Designing a minibinder against a Limosilactobacillus fermentum protein

How does a small helical protein grip a surface where long, charged side chains stand among small nonpolar patches and exposed backbone? Every polar group it buries gives up water and needs a new partner. The target here is the conserved phage C-terminal domain-containing protein of Limosilactobacillus fermentum.

Target sequence: MKYKNPYPLTGGDGLTSKTKEILDYLNQKAGTSYRASSKATQRLVHARMSEDFMVDDFKKVIDIKVAAWKKDPKMSQYLRPATLFGTKFESYLNEPMPARQPANPYDRYYE

Starting minibinder, 81 residues: MSLKEIIEEDAEKMEEIIEKYAKKNGVPIEDLKNISADELQDLIEEYMDILEKKVPLSAEEFQEAEDEALEEFEELIKKLR

Predicted structure:
């Protein structure tokens, strides 16, 4: 829906707030501290949203790639906004979820 | 020396990246003012490959360096028109 909030808060439009939600999710899943104030990251998120991808699509890409890469010492470094939200975003979104239930349930306390 | 200073000193390398990209894609440099976010990210990533070989970066420092490179590329594109 393209409805705008009638009381927009200064400094934070809907795209900045959505970027924060997406990065908070990535940081939680990957154990990183990426900043939503990053202009390069905001431009990529905006580009994907201009292509009609939603916040949930970003979270799905994060879930898929964290499951694929987080425990791989070589690939875990690529769990970053530039890689995940770049030109391969749709390709990642369409990958099968590699997950099986992890062998150690304590790795997922909050799930 | 700060990441910003290192990246500013690499301006000639970044201009080479812009020119190479323009030639490869058949785009006059003057038309790069309308560069898409993805195209600009391609320039940034080529530069980050160079920077990472000179300076070890944490994940968060990598993001910061991307922002500095973004600003420098935008300035250089304006100047090359």
């Amino acid at each position: 829906m393209k409805y705008k909030n009638p009381y927009p808060l200064t400094g934070g439009d809907g795209l900045t707030s959505k970027t924060k939600e997406i990065l908070d999710y990535l940081n939680q899943k990957a154990g990183t501290s990426y900043r939503a104030s990053s202009k390069a990251t905001q431009r990529l998120v905006h580009a994907r949203m201009s292509e009609d991808f939603m916040v949930d699509d970003f979270k799905k890409v994060i879930d898929i790639k964290v499951a694929a890469w987080k425990k791989d010492p070589k690939m875990s470094q690529y769990l970053r906004p530039a890689t995940l939200f770049g030109t391969k975003f749709e390709s990642y979104l369409n990958e099968p979820m590699p997950a099986r239930q992890p062998a150690n349930p304590y790795d997922r306390y909050y799930e | 020396m700060s990441l910003k200073e290192i990246i500013e000193e690499d301006a000639e390398k970044m201009e080479e990246i812009i020119e190479k990209y323009a030639k490869k894609n058949g785009v006059p440099i003057e038309d790069l003012k309308n560069i898409s976010a993805d195209e600009l990210q391609d320039l940034i990533e080529e530069y980050m490959d160079i920077l990472e070989k000179k300076v070890p970066l944490s994940a968060e420092e990598f993001q910061e360096a991307e922002d500095e490179a973004l600003e420098e590329f935008e300035e250089l594109i304006k100047k090359l028109r």

All structures and outcomes here are computed predictions, and no binding has been measured. Each trial makes swaps in the parent, the best binder so far, and they carry forward only if the variant scores above it.

What happens with Q to N at position 41 and A to D at position 59? Binder Q41 rests against target L44, and A59 against target Y34. Predicted binding is stronger, and this becomes the parent. N41 keeps its contact and hydrogen bonds to the backbone of target A82, while D59 bonds to target Y34 and the S33 backbone. Either short polar side chain could supply the gain.

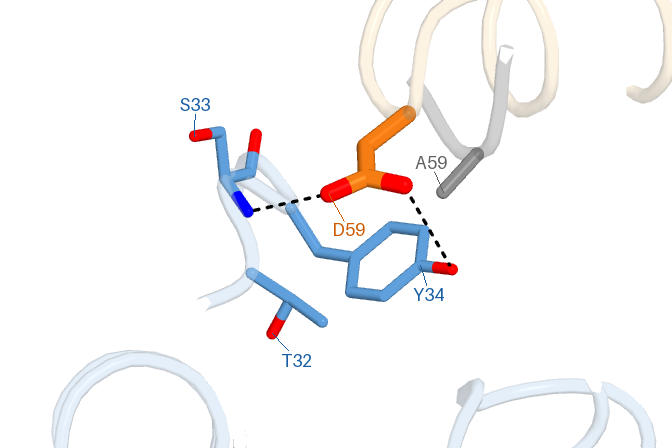
A to D at position 59 beside target T32, S33 and Y34, with the old side chain gray, the new one orange and target residues blue. Dashes in these pictures mark polar contacts in a single prediction; the discussion ignores those that don't recur across predictions.

What about N to R at position 41 with E to L at position 71? N41 bonds to target A82, while E71 only grazes target K39. The variant scores far below the parent, with no reliable placement. Arginine may be too long for the space asparagine fills.

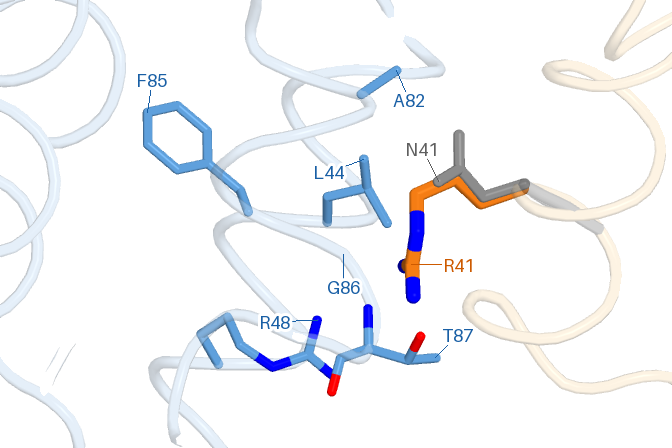
N to R at position 41, overlaid on the parent's pose, near target L44, R48 and A82.

Suppose we try E to K at position 52 and E to Q at position 66? E52 forms a salt bridge with target R80, and E66 brushes target A40 and A82. Predicted binding is much weaker. K52 hydrogen bonds to target Q77 but sits near R80, probably turning attraction into repulsion.

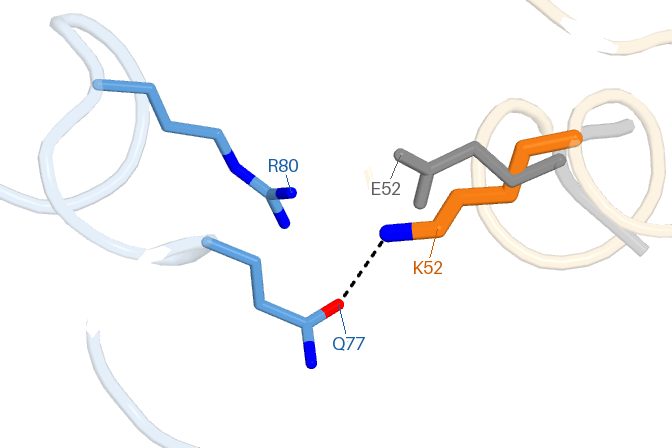
E to K at position 52, with target Q77 and R80.

How do N to D at position 41, E to M at position 45 and D to E at position 67 fare? N41 and E45 touch target A82, and D67 hydrogen bonds to target S38 and the backbone of K39 and A40. The calculation strongly disfavors the set and settles on no pose. Aspartate suits the exposed amides at the start of a helix, and glutamate may overshoot them, though that swap is not isolated.

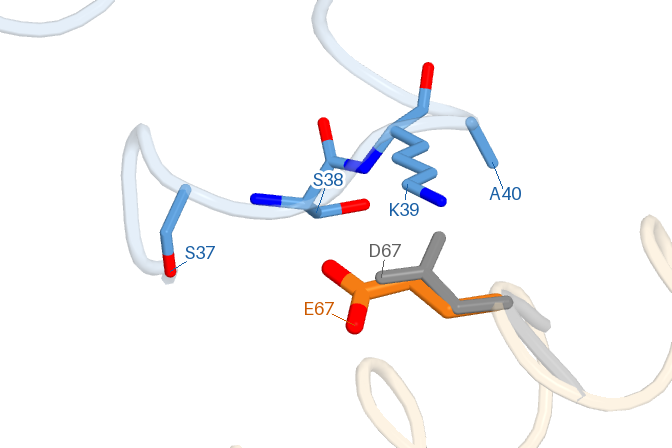
D to E at position 67, overlaid on the parent's pose, near target S38, K39 and A40.

And L to I at position 40, E to A at position 60 and E to K at position 74? L40 skims target R43, while E60 and E74 form salt bridges with target R35 and R43, respectively. This is predicted to be very harmful, and the binder's placement is uncertain. Taking acidic partners from the arginines is a plausible cause.

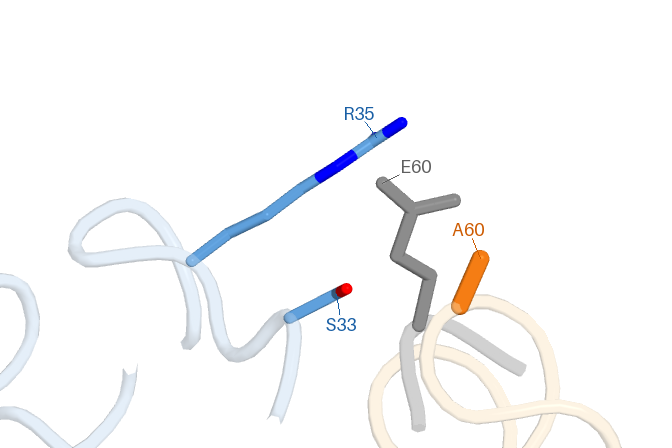
E to A at position 60, overlaid on the parent's pose, near target S33 and R35.

What follows from D to E at position 42 and E to M at position 45? D42 has no lasting contact, and E45 lies against target A82. The pair scores above the parent and is kept. E42 just reaches target T87, and M45 covers target A82. Methionine may suit that nonpolar spot better, but the contacts change too little to explain the gain.

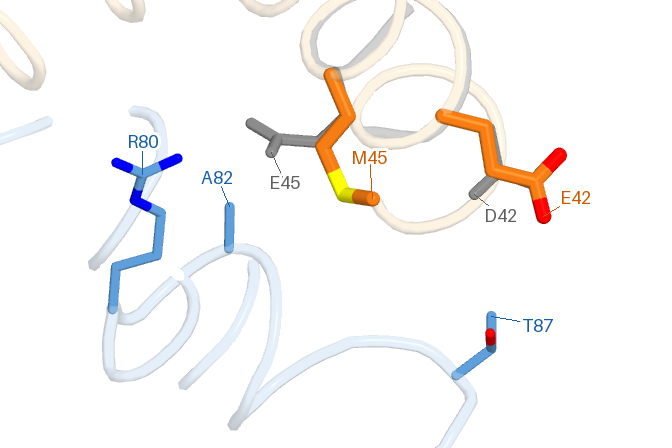
E to M at position 45 and D to E at position 42, with target R80, A82 and T87.

What would you expect of E to P at position 60 and E to D at position 66? E60 pairs with target R35, and E66 lightly touches target A40 and A82. The variant is expected to be a much weaker binder. P60 makes no steady contact, D66 takes target R80 from binder E52, and binder D59 loses its bond to target S33. Proline may distort this stretch of helix, at a cost that binder E64, now paired with target R35, does not repay.

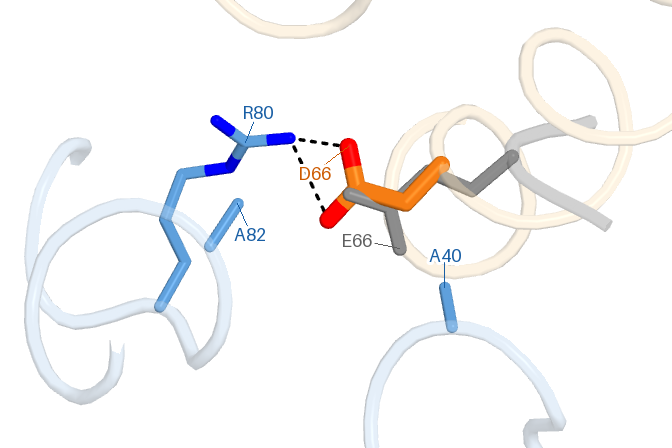
E to D at position 66, with target A40, R80 and A82.

How about Q to N at position 63 and L to E at position 70? Q63 nestles among target Y34, R35 and S38, bonding to T41 and the R35 backbone; binder L70 leans on target A40. Predicted binding is far weaker. The binder shifts, and although E70 pairs with target R43, N63 hardly reaches the surface. The shorter amide probably cannot span the same hydrogen bonds.

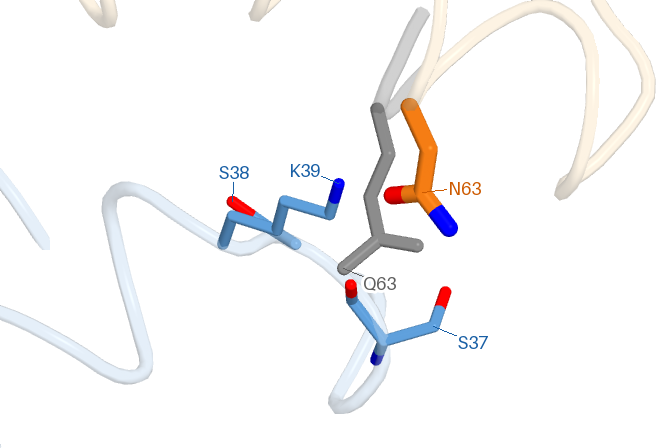
Q to N at position 63, with the parent overlaid on the new pose, near target S37, S38 and K39.

What of M to Q at position 45 and Q to W at position 63? M45 covers target A82, and Q63 links target R35 and T41. The pair scores far below the parent and yields no dependable pose. A bulky indole is unlikely to reproduce glutamine's fit.

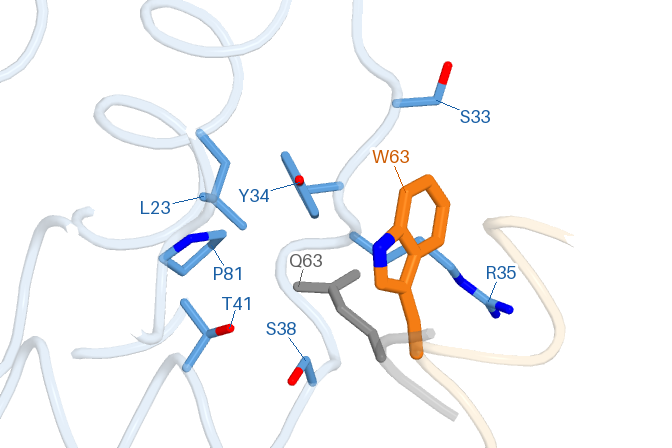
Q to W at position 63, with target Y34, R35, S38 and T41.

Where do E to Q at position 52, Q to H at position 63 and L to V at position 70 lead? The old residues contact target R80, the pocket around T41, and A40, respectively. They lead to much weaker predicted binding and an unresolved placement. Lost charge, altered hydrogen bonding and shorter reach could each contribute.

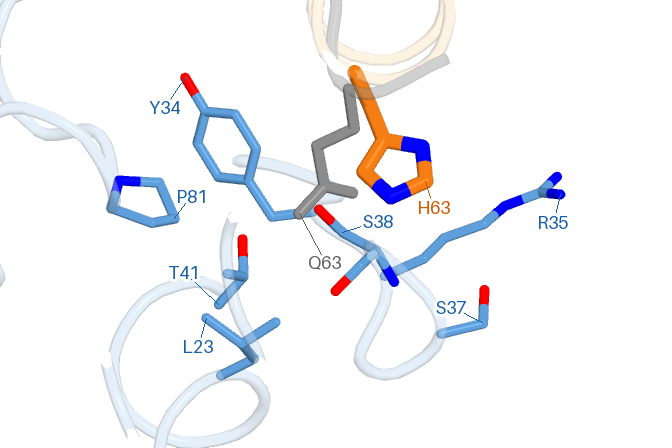
Q to H at position 63, with target Y34, R35, S38 and T41.

What comes of A to Y at position 37 and D to H at position 38? A37 touches target R43, and D38 forms a salt bridge with target R48, close to the acidic E51. The calculation heavily disfavors this. Y37 bonds to the target A40 backbone and H38 to target R48 and E51, but binder N41 loses its backbone bond. The new hydrogen bonds apparently cannot replace that bond and the salt bridge.

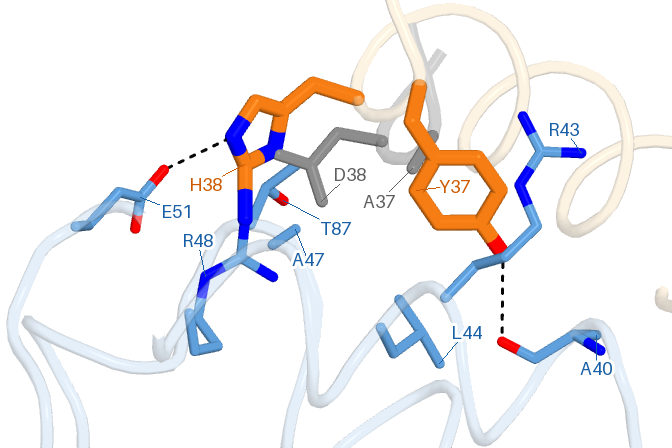
D to H at position 38 and A to Y at position 37, with target A40, R43, R48 and E51.

And D to E at position 38 with F to S at position 62? D38 pairs with target R48, and F62 lies against target R80. These swaps are predicted to be very harmful. E38 keeps the salt bridge, but S62 leaves target R80, and binder D59 loses its bond to target Y34. Lost nonpolar packing at position 62 seems the likelier cause.

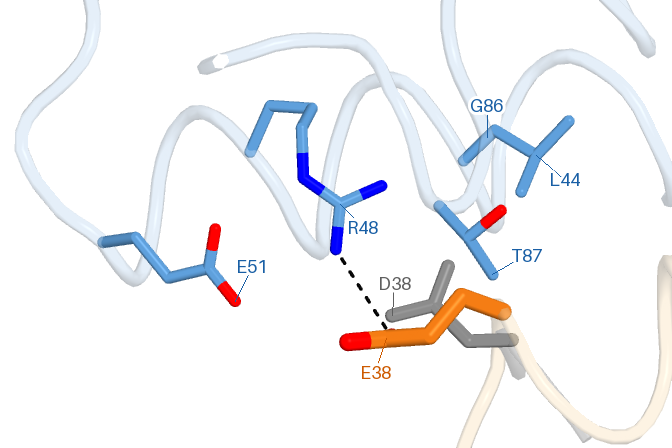
D to E at position 38, with target R48, E51 and T87.

Suppose the swaps are D to Q at position 67 and L to S at position 70? D67 holds target S38, K39 and A40, and binder L70 also meets that alanine. The variant scores far below the parent, without a trustworthy pose. It plausibly gives up both a charged helix cap and the nonpolar cover beside it.

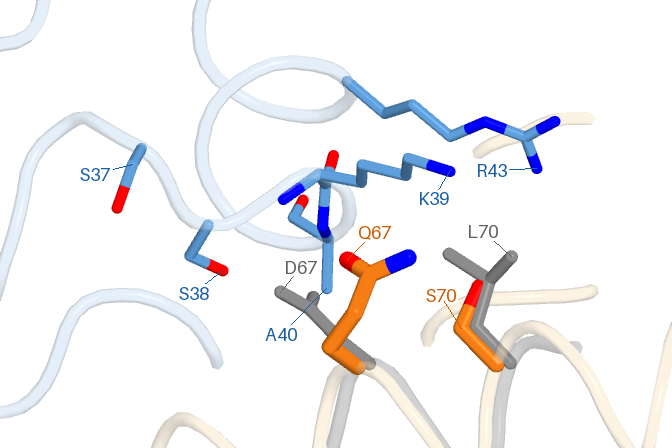
D to Q at position 67 and L to S at position 70, overlaid on the parent's pose, near target S38, K39, A40 and R43.

What do L to G at position 70 and E to Q at position 74 do? L70 rests on target A40, and E74 pairs with target R43. A much weaker binder is expected. The pose changes, and neither new residue holds the target. Lost packing and charge probably matter, and glycine may also loosen the helix.

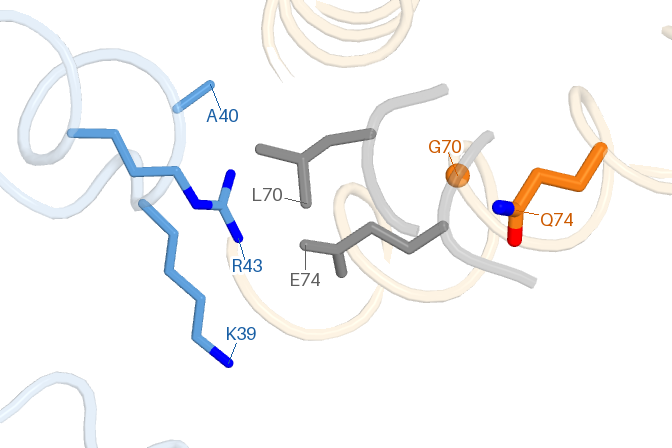
L to G at position 70 and E to Q at position 74, with target K39, A40 and R43.

How would L to K at position 40 and E to R at position 60 turn out? L40 grazes target R43, and E60 pairs with target R35. Predicted binding is far weaker, and no clear pose emerges. Both swaps would put positive charge near target arginines, which suggests repulsion.

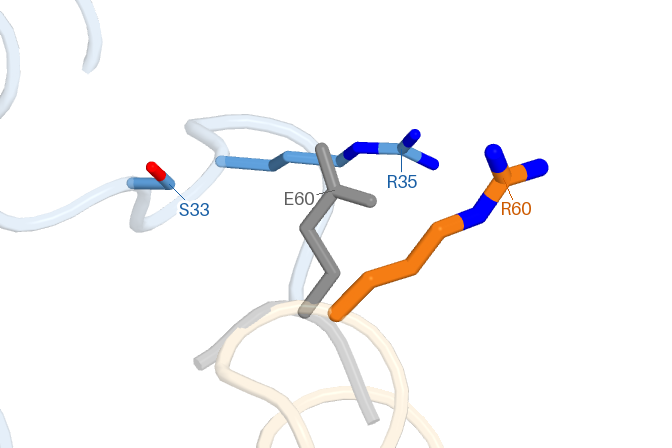
E to R at position 60, overlaid on the parent's pose, near target S33 and R35.

What about N to Y at position 41 and Q to E at position 63? These amides bond to the target backbone at A82 and R35, respectively. The pair is strongly disfavored by the calculation, which cannot place it reliably. Tyrosine may crowd its site, while glutamate keeps glutamine's shape but lacks its side-chain hydrogen bond donor.

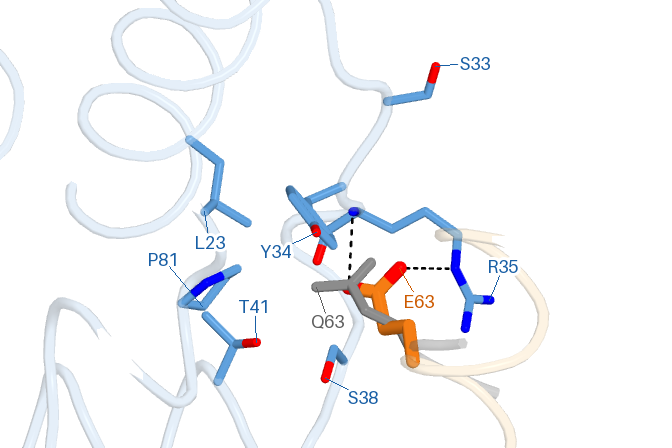
Q to E at position 63, with target Y34, R35, S38 and T41.

What happens with I to P at position 35, D to A at position 49 and F to I at position 62? Binder I35, in a loop, and D49 make no steady target contact, while F62 lies against target R80. The set is predicted to be helpful and is kept. I62 still meets target R80, P35 and A49 stay off the interface, and binder E42 gains a hydrogen bond to target T87. An aromatic ring seems unnecessary at position 62, but the contacts do not reveal which swap helps.

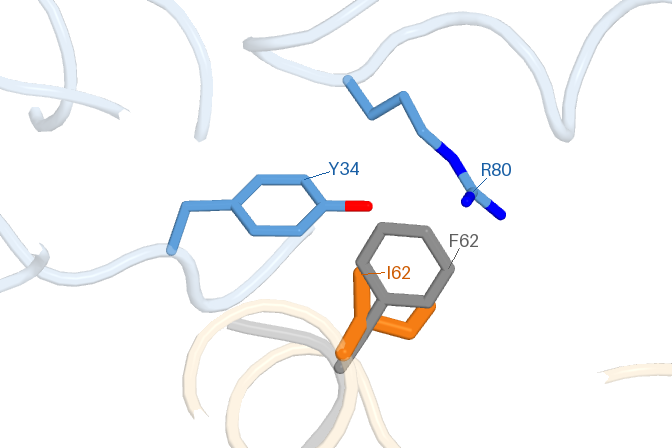
F to I at position 62, with target Y34 and R80.

This variant is the best overall, with far stronger predicted binding than the start. It carries P35, N41, E42, M45, A49, D59 and I62.

Final sequence: MSLKEIIEEDAEKMEEIIEKYAKKNGVPIEDLKNPSADELNELIMEYMAILEKKVPLSDEEIQEAEDEALEEFEELIKKLR

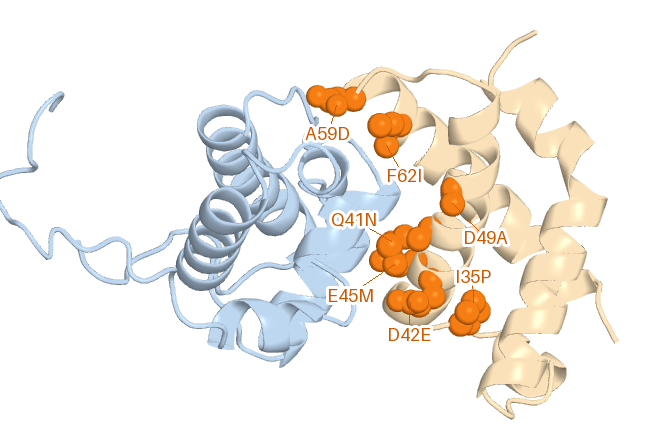
The final complex, with the target pale blue, the binder pale orange and side chains that differ from the start as orange spheres.

So what does this target want? The predictions favor acidic side chains on the binder's third and fourth helices facing its arginines: D38 at target R48, E52 at target R80, E60 at target R35 and E74 at target R43. They also favor closely fitted polar groups that reach the target's backbone, namely binder N41, D59, Q63 and D67. Nonpolar side chains complete the surface, with M45 on target A82, I62 or F62 on target R80, and L70 on target A40 and R43.

The predictions disfavor variants that put positive charge near those arginines, add bulk at binder positions 37 or 41, place proline at 60, replace Q63 or D67, or strip nonpolar bulk from 62 or 70. Because the swaps always come in groups, each preference at a single position remains an inference.